# Substitutions in a Minibinder for a CheW-like Protein

The target is a CheW-like domain-containing protein from Sporosarcina.

Target sequence: MNLSEKEVAGQNIFEFVEFRVGANHFGIRISQVREIIEPLPVTVIPHAPNFVKGIIQLRGDVLPLIDLKSIVGQAELENEMDNKYIVVEFGQMTAALEVSDVMQIDRINELDIESANDLYVADELPVSGVIKRSNEMILLVDFEEMIQGRFYE

Starting binder sequence: PEFETFDDLIEAFRRLLREAGLEDEEARRLIEAFRRYRDSPAVRGAVALVIAVMEVIARQDLSREEKRRRFRAALSWLRFFLRRFEEEHQ

The two are predicted to dock like this:
């Protein structure tokens, strides 16, 4: 590996966790990810926002569990995949995202991130950018905006 | 019936804050915001979620100080939702 050349070209390196919700691939900035865990018992909360599946307890912390399938309109994702929880932090808030699978932690030059104009999913899911690779498209999500969009519905 | 449900939410919220010693000026502002937006299902849902989190914390075998700290974290969710709601509404 040529470290010097990568360091110069990588001054704007974006590190992210790639995850899947159904057939859709997403990415979230690794600085917002606290940990990735196996599912925990869920307490259902009557009258909670529709995008909230309930709450979970993680080492004494009580976190809302966000139903990303509901947010992205992929309700038919229920076909027996083991789910994972991504624990995210931003500002003073912590929540868990229920996803279909966590793919990998990866890196890309920020200059290679494309604008998210005219994405039909983006109309209901605030996408901060798009990464195109070979045969897949990774949607970079702004978790803060995703919650706000569903909150106002 | 809807107003009774709303008043029940506010009373539960006040009770939990009182038990944790968190009835301060910030709490009053939050309650005033709830009353202003009481007809918003989104705001009611956010309040219900935070109350549920606080009730789980209240039942944990924790000191009063530790429960208070965790209650503040739950309130941060509520402040975030209300701030974003007001920004988008106005």
């Amino acid at each position: 590996m040529n470290l010097s050349e990568k360091e110069v070209a990588g001054q704007n390196i974006f590190e992210f966790v790639e995850f899947r919700v159904g057939a859709n691939h997403f990415g979230i900035r690794i600085s917002q990810v606290r940990e990735i865990i196996e599912p925990l018992p869920v307490t259902v909360i009557p009258h909670a926002p529709n995008f909230v599946k309930g709450i979970i307890q993680l080492r004494g912390d009580v976190l809302p569990l966000i139903d990303l399938k509901s947010i992205v309109g992929q309700a038919e994702l229920e076909n027996e995949m083991d789910n994972k929880y991504i624990v995210v932090e931003f500002g003073q808030m912590t929540a868990a995202l229920e996803v279909s699978d966590v793919m990998q932690i990866d890196r890309i030059n920020e200059l290679d991130i494309e604008s998210a104009n005219d994405l039909y999913v983006a109309d209901e899911l605030p996408v901060s950018g798009v990464i195109k690779r070979s045969n897949e498209m990774i949607l970079l999500v702004d978790f803060e905006e995703m919650i706000q969009g569903r909150f106002y519905e | 019936p809807e107003f009774e449900t709303f008043d029940d939410l506010i009373e539960a919220f006040r009770r939990l804050l009182r038990e944790a010693g968190l009835e301060d000026e910030e709490a009053r502002r939050l309650i005033e915001a709830f009353r202003r937006y009481r007809d918003s299902p989104a705001v009611r849902g956010a309040v219900a979620l935070v109350i549920a989190v606080m009730e789980v914390i209240a039942r944990q075998d924790l000191s009063r100080e530790e429960k208070r700290r965790r209650f503040r974290a739950a309130l941060s969710w509520l402040r975030f939702f209300l701030r974003r709601f007001e920004e988008e509404h106005q």

All structures here are modeled, so every effect on binding is a prediction, not a measurement.

## 1. Mutant A48K + Q60L

After A48K + Q60L, the binder is predicted to hold the target far more loosely than the baseline, here the starting design. Binder A48, in helix 3, grazes target I45, P46 and H47, while loop residue Q60 hydrogen-bonds to target Q57. Leucine cannot make that bond, and lysine adds length and charge. The mutant has no reliable pose, and either substitution could be responsible.

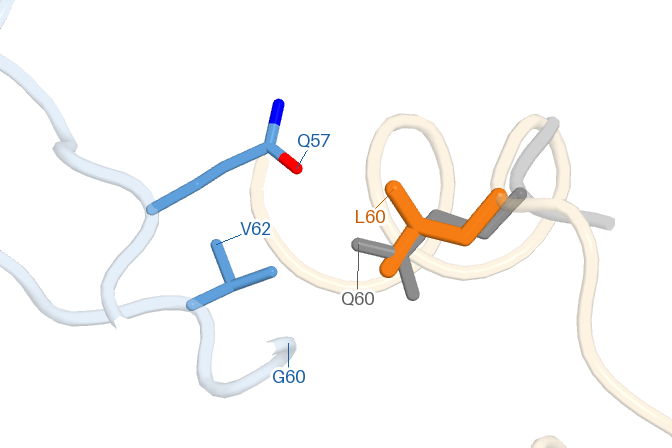
Q60L, laid onto the earlier pose, is shown with the old side chain in gray, the new in orange, and target Q57, G60 and V62 in blue. These views use one predicted model apiece and draw its polar contacts as dashes; the description keeps to bonds found in a majority of the models.

## 2. Mutant L49F + F80Y

L49F + F80Y brings a large loss of predicted affinity. In the baseline, helix 3 residue L49 rests against target V52 and P64, and helix 4 residue F80 against target F90, M93, E144 and Q148. No dependable complex emerges. A larger ring at 49 or an added hydroxyl at 80 may fit these largely nonpolar sites poorly.

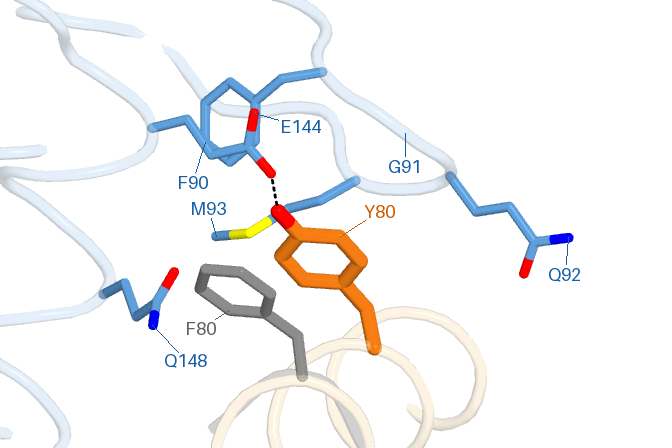
F80Y is shown with target F90, M93, E144 and Q148.

## 3. Mutant W77E + E88I

With W77E + E88I, the binder is expected to bind much less avidly. Its W77, in helix 4, lies against target P64, M93, T94 and A95 and hydrogen-bonds to the T94 backbone. Farther along, E88 touches target Y152. The mutant cannot be placed with confidence. Putting a charge where the indole meets nonpolar surface seems the likelier cause, though it is not tested alone.

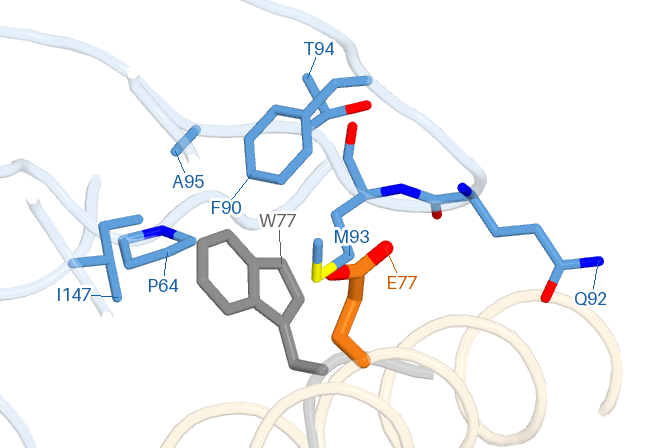
W77E, laid onto the earlier pose, is shown with target P64, M93, T94 and A95.

## 4. Mutant A48S + R84Q

After A48S + R84Q, the modeled binder grips more tightly than the baseline. S48 still brushes target I45 and P46, though no longer H47. In helix 4, Q84 keeps the arginine's contact with target Q148 and its backbone hydrogen bond with target Y152, suggesting that neither needs a positive charge. Binder L49 gains target P49, but such modest shifts do not clearly explain the gain. This mutant becomes the baseline.

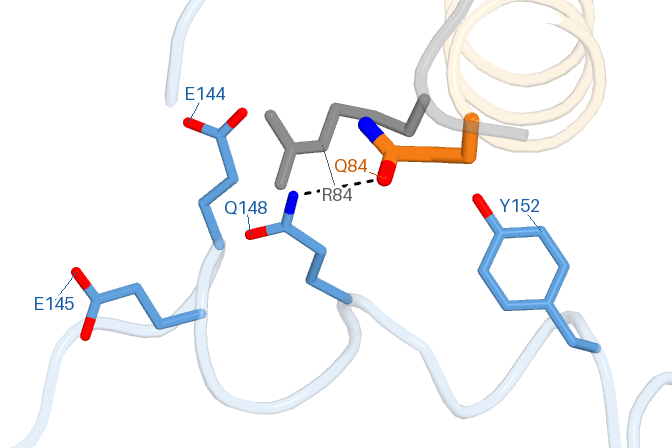
R84Q is shown with target E144, E145, Q148 and Y152.

## 5. Mutant F80L + F85A

F80L + F85A lowers predicted affinity. At binder position 80, leucine keeps target M93 and I147 but gives up F90 and E144. One turn along, alanine loses the ring's contacts with target F151 and Y152. Binder A46, L49 and S76 also part from target F151, P49 and Q92, respectively. Reduced nonpolar coverage is a plausible cause, and the baseline stays.

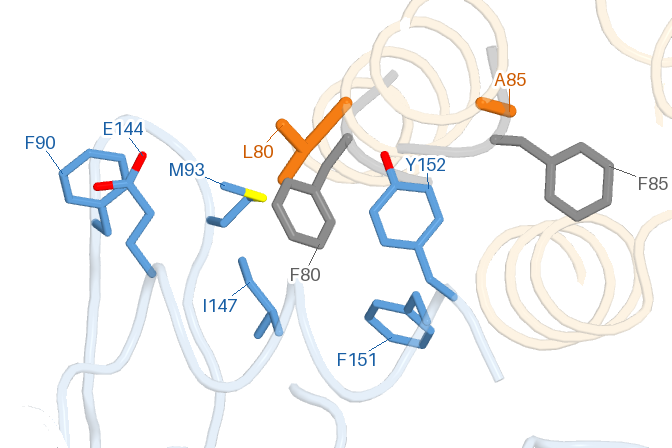
F80L and F85A are shown with target F90, M93, E144, I147, F151 and Y152.

## 6. Mutant G45L + A52I

With G45L + A52I, the binder is predicted to bind far less avidly. Both positions lie in helix 3, where G45 skims target H47, A48 and P49, and A52 sits against target I45. The mutant finds no convincing pose. Small residues may let the helix approach this target loop closely, whereas branched side chains could hold it away.

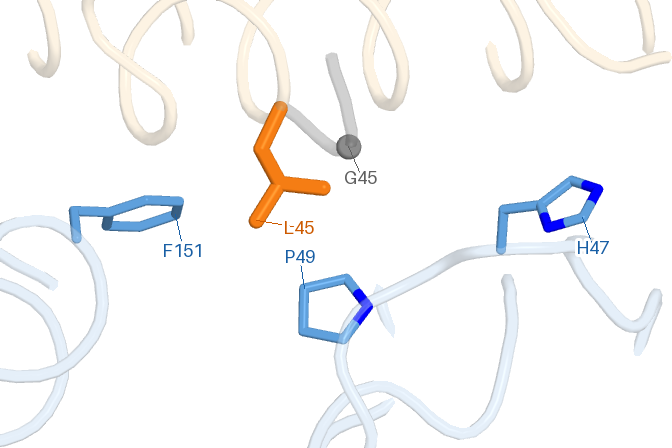
G45L is shown with target H47, P49 and F151.

## 7. Mutant E2Y + F80L

After E2Y + F80L, the computed hold is far looser than the baseline's, with no trustworthy pose. Binder E2, in helix 1, has no lasting target contact, whereas F80 meets target F90, M93, E144 and I147. Suspicion falls on losing that ring, but F80L retains a pose in mutant 5, so the accompanying substitution probably matters too.

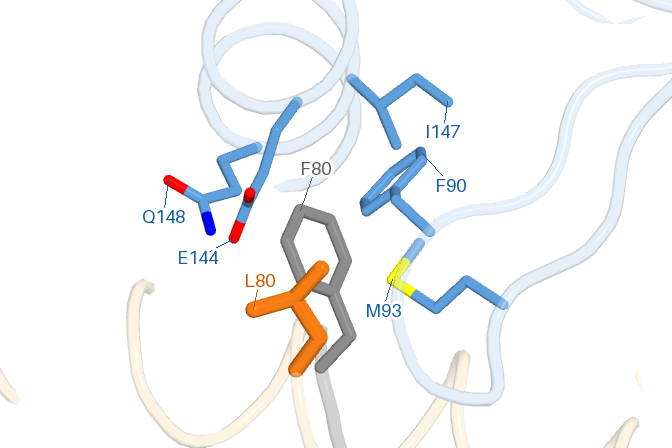
F80L is shown with target F90, M93, E144, I147 and Q148.

## 8. Mutant F81S + Q84N

F81S + Q84N reduces predicted affinity. Binder F81, in helix 4, contacts target F51 and F151, while serine keeps only F151. The shorter N84 just reaches target Q148 and loses the backbone bond with Y152. Binder F80 picks up target Q148, but binder A42 and F85 lose target F151, and W77 loses target F143. Shortening both side chains apparently loosens the surrounding packing.

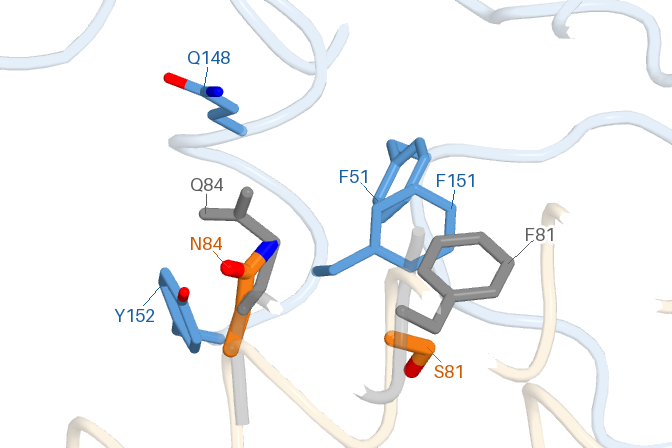
Q84N and F81S are shown with target F51, Q148, F151 and Y152.

## 9. Mutant A73M + F81L

With A73M + F81L, the binder is expected to bind less avidly. In helix 4, A73 grazes target Q92, and methionine adds only a glancing touch on T94. L81 trades target F51 and F151 for P49. Binder A42 and A46 also lose target F151, and S76 loses target Q92. Nonpolar character alone therefore seems insufficient at 81, where reach may also count.

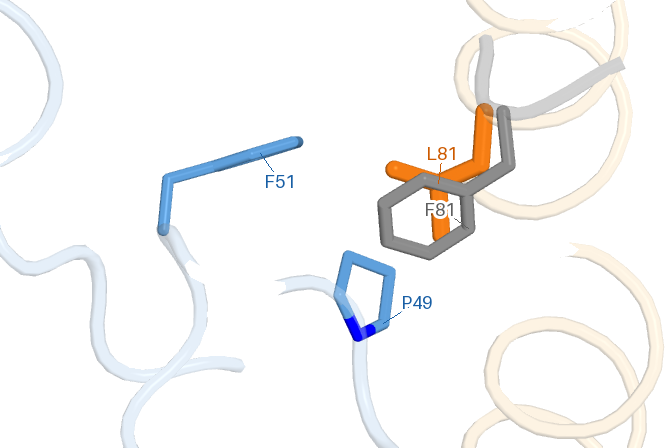
F81L is shown with target P49 and F51, with the old binder laid onto the new pose.

## 10. Mutant A46P + F80L + F81L

After A46P + F80L + F81L, the predicted grip is far weaker than the baseline's, and no reliable pose remains. Binder A46 touches target F151 from helix 3, which proline could distort because it lacks a backbone amide hydrogen. The leucines remove the rings facing target F90 and M93 from position 80, and F51 and F151 from 81. These effects cannot be separated.

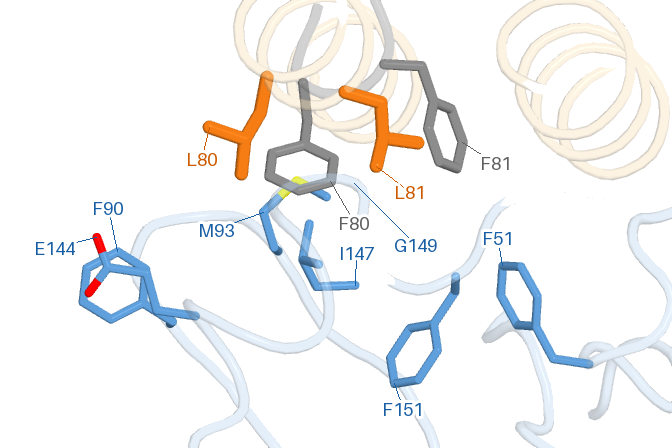
F80L and F81L are shown with target F51, F90, M93, I147 and F151.

## 11. Mutant F81M + E88Y

F81M + E88Y leaves predicted affinity about level. Binder M81 loses target F51 but keeps F151, and Y88 touches target Y152 as glutamate does. Long, flexible methionine may replace the ring better than serine or leucine, although the tyrosine could be offsetting a loss. Neither substitution is carried forward.

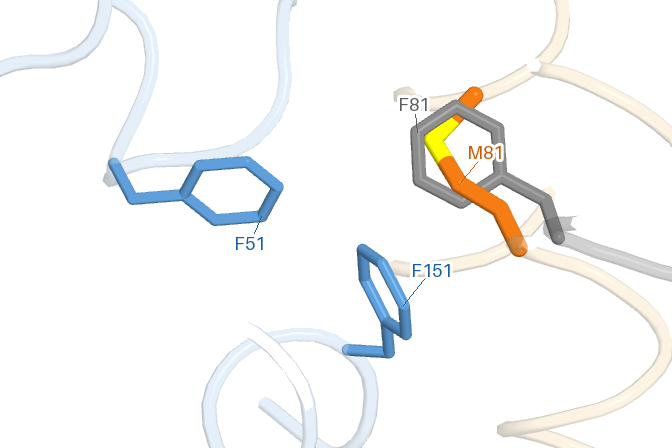
F81M is shown with target F51 and F151.

## 12. Mutant G45M + W77Y

With G45M + W77Y, the binder is predicted to bind much less avidly and has no dependable pose. Baseline W77 spans target P64, M93, T94, A95, F143 and I147. Tyrosine probably cannot reproduce both that coverage and the hydrogen bond to the T94 backbone. Methionine at 45 may also crowd the target loop around H47, so the cause remains ambiguous.

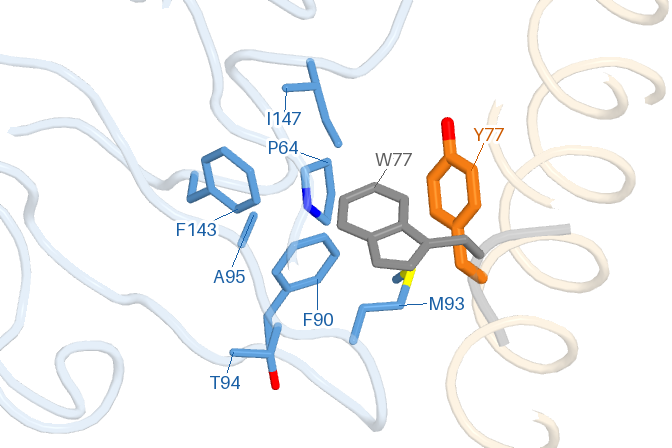
W77Y, laid onto the earlier pose, is shown with target P64, M93, T94, A95, F143 and I147.

## 13. Mutant V53M + A73N + E88A

After V53M + A73N + E88A, the modeled binder holds on far more tightly than the baseline. In helix 3, M53 keeps valine's contact with target V62 and extends to P64. N73 still only grazes target Q92, and A88 lets go of target Y152. Binder R69 gains a salt bridge with target D61. Fuller coverage of the nonpolar strand and this charge pair may both help, but no substitution is isolated. This mutant becomes the baseline.

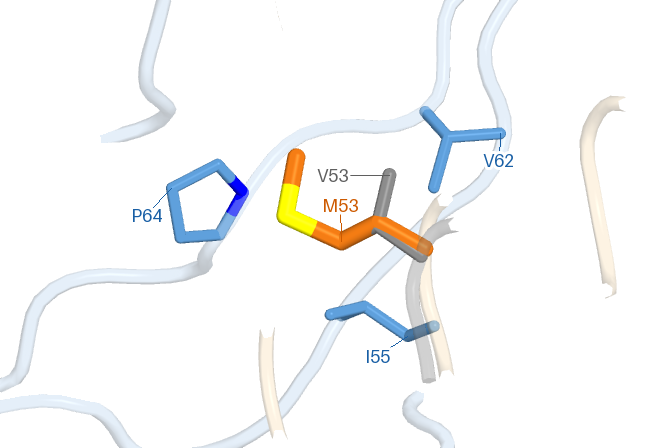
V53M is shown with target I55, V62 and P64.

## 14. Mutant F6A + R64P + L78A

F6A + R64P + L78A gives roughly unchanged predicted affinity. Binder position 6 lies in helix 1, and 64 and 78 in helix 4. None steadily contacts the target before or after, which fits the result, though it says little about the binder's own stability. The baseline is retained.

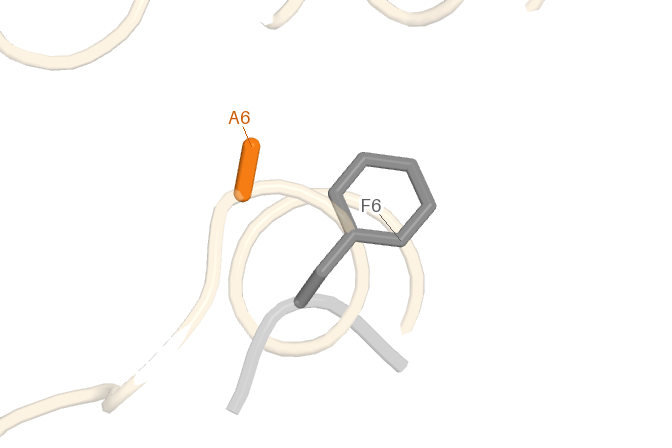
F6A is shown, with no target residue near enough to be drawn.

## 15. Mutant R72G + F85A

With R72G + F85A, the binder is expected to bind more avidly. Position 72, in helix 4, stays clear of the target. In this baseline, unlike that of mutant 5, F85 has no steady contact to lose, and alanine now settles against target Y152. Binder V43 gains target F151, while binder R70 and N73 hydrogen-bond to the backbones of target R59 and V62, respectively.

Binder Q60 loses its packing on target G60, R69 its salt bridge to target D61, and S76 a hydrogen bond to target Q92. A slight reseating of the binder may explain the net gain. Both substitutions are kept.

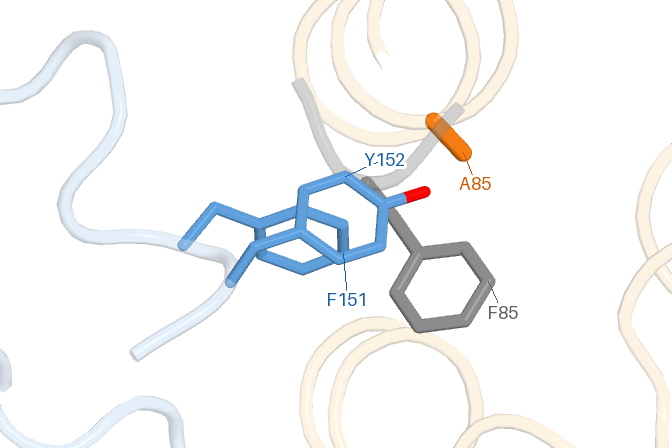
F85A is shown with target F151 and Y152.

## The final design

Mutant 15 is the best overall, with a confidently modeled interface and far stronger predicted binding than the start. It carries A48S + V53M + R72G + A73N + R84Q + F85A + E88A.

Final binder sequence: PEFETFDDLIEAFRRLLREAGLEDEEARRLIEAFRRYRDSPAVRGAVSLVIAMMEVIARQDLSREEKRRRFGNALSWLRFFLRQAEEAHQ

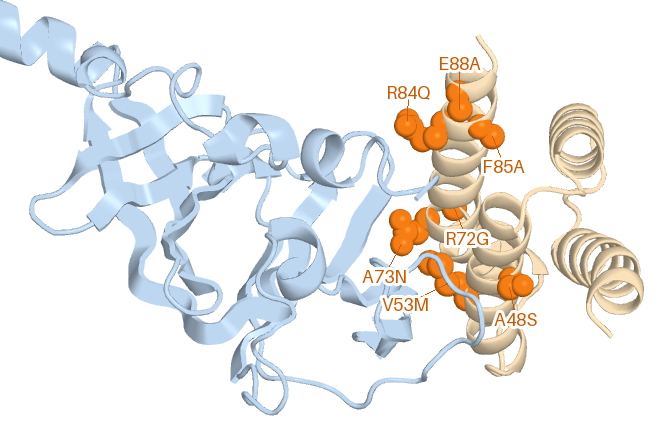
The final complex is shown with the target in pale blue, the binder in pale orange, and side chains that differ from the start as orange spheres.

## What the target asks of a binder

Because the substitutions come in groups, each preference is an inference. The predictions favor large nonpolar residues on binder helix 4: W77 against target P64, F90, M93, A95, F143 and I147; F80 against target M93 and I147; and F81 against target P49, F51 and F151. Methionine may be tolerated at 81.

On helix 3, they favor methionine at 53 over target V62 and P64, with aliphatic L49, V56 and I57 nearby. Small residues suit 45, 48 and 52 beside the target's I45 to P49 loop, and A42, V43 and A46 meet target F151.

Polar binder residues complete the modeled interface. Q60 hydrogen-bonds to target Q57, R70 pairs with target D61, and N73, S76 and W77 hydrogen-bond to the target backbone. Q84 reaches target Q148, while alanine suffices at 85 and 88 in the final setting.

The predictions disfavor replacing W77 or F80, putting serine or leucine at 81, adding bulk beside the target loop, and introducing proline at 46.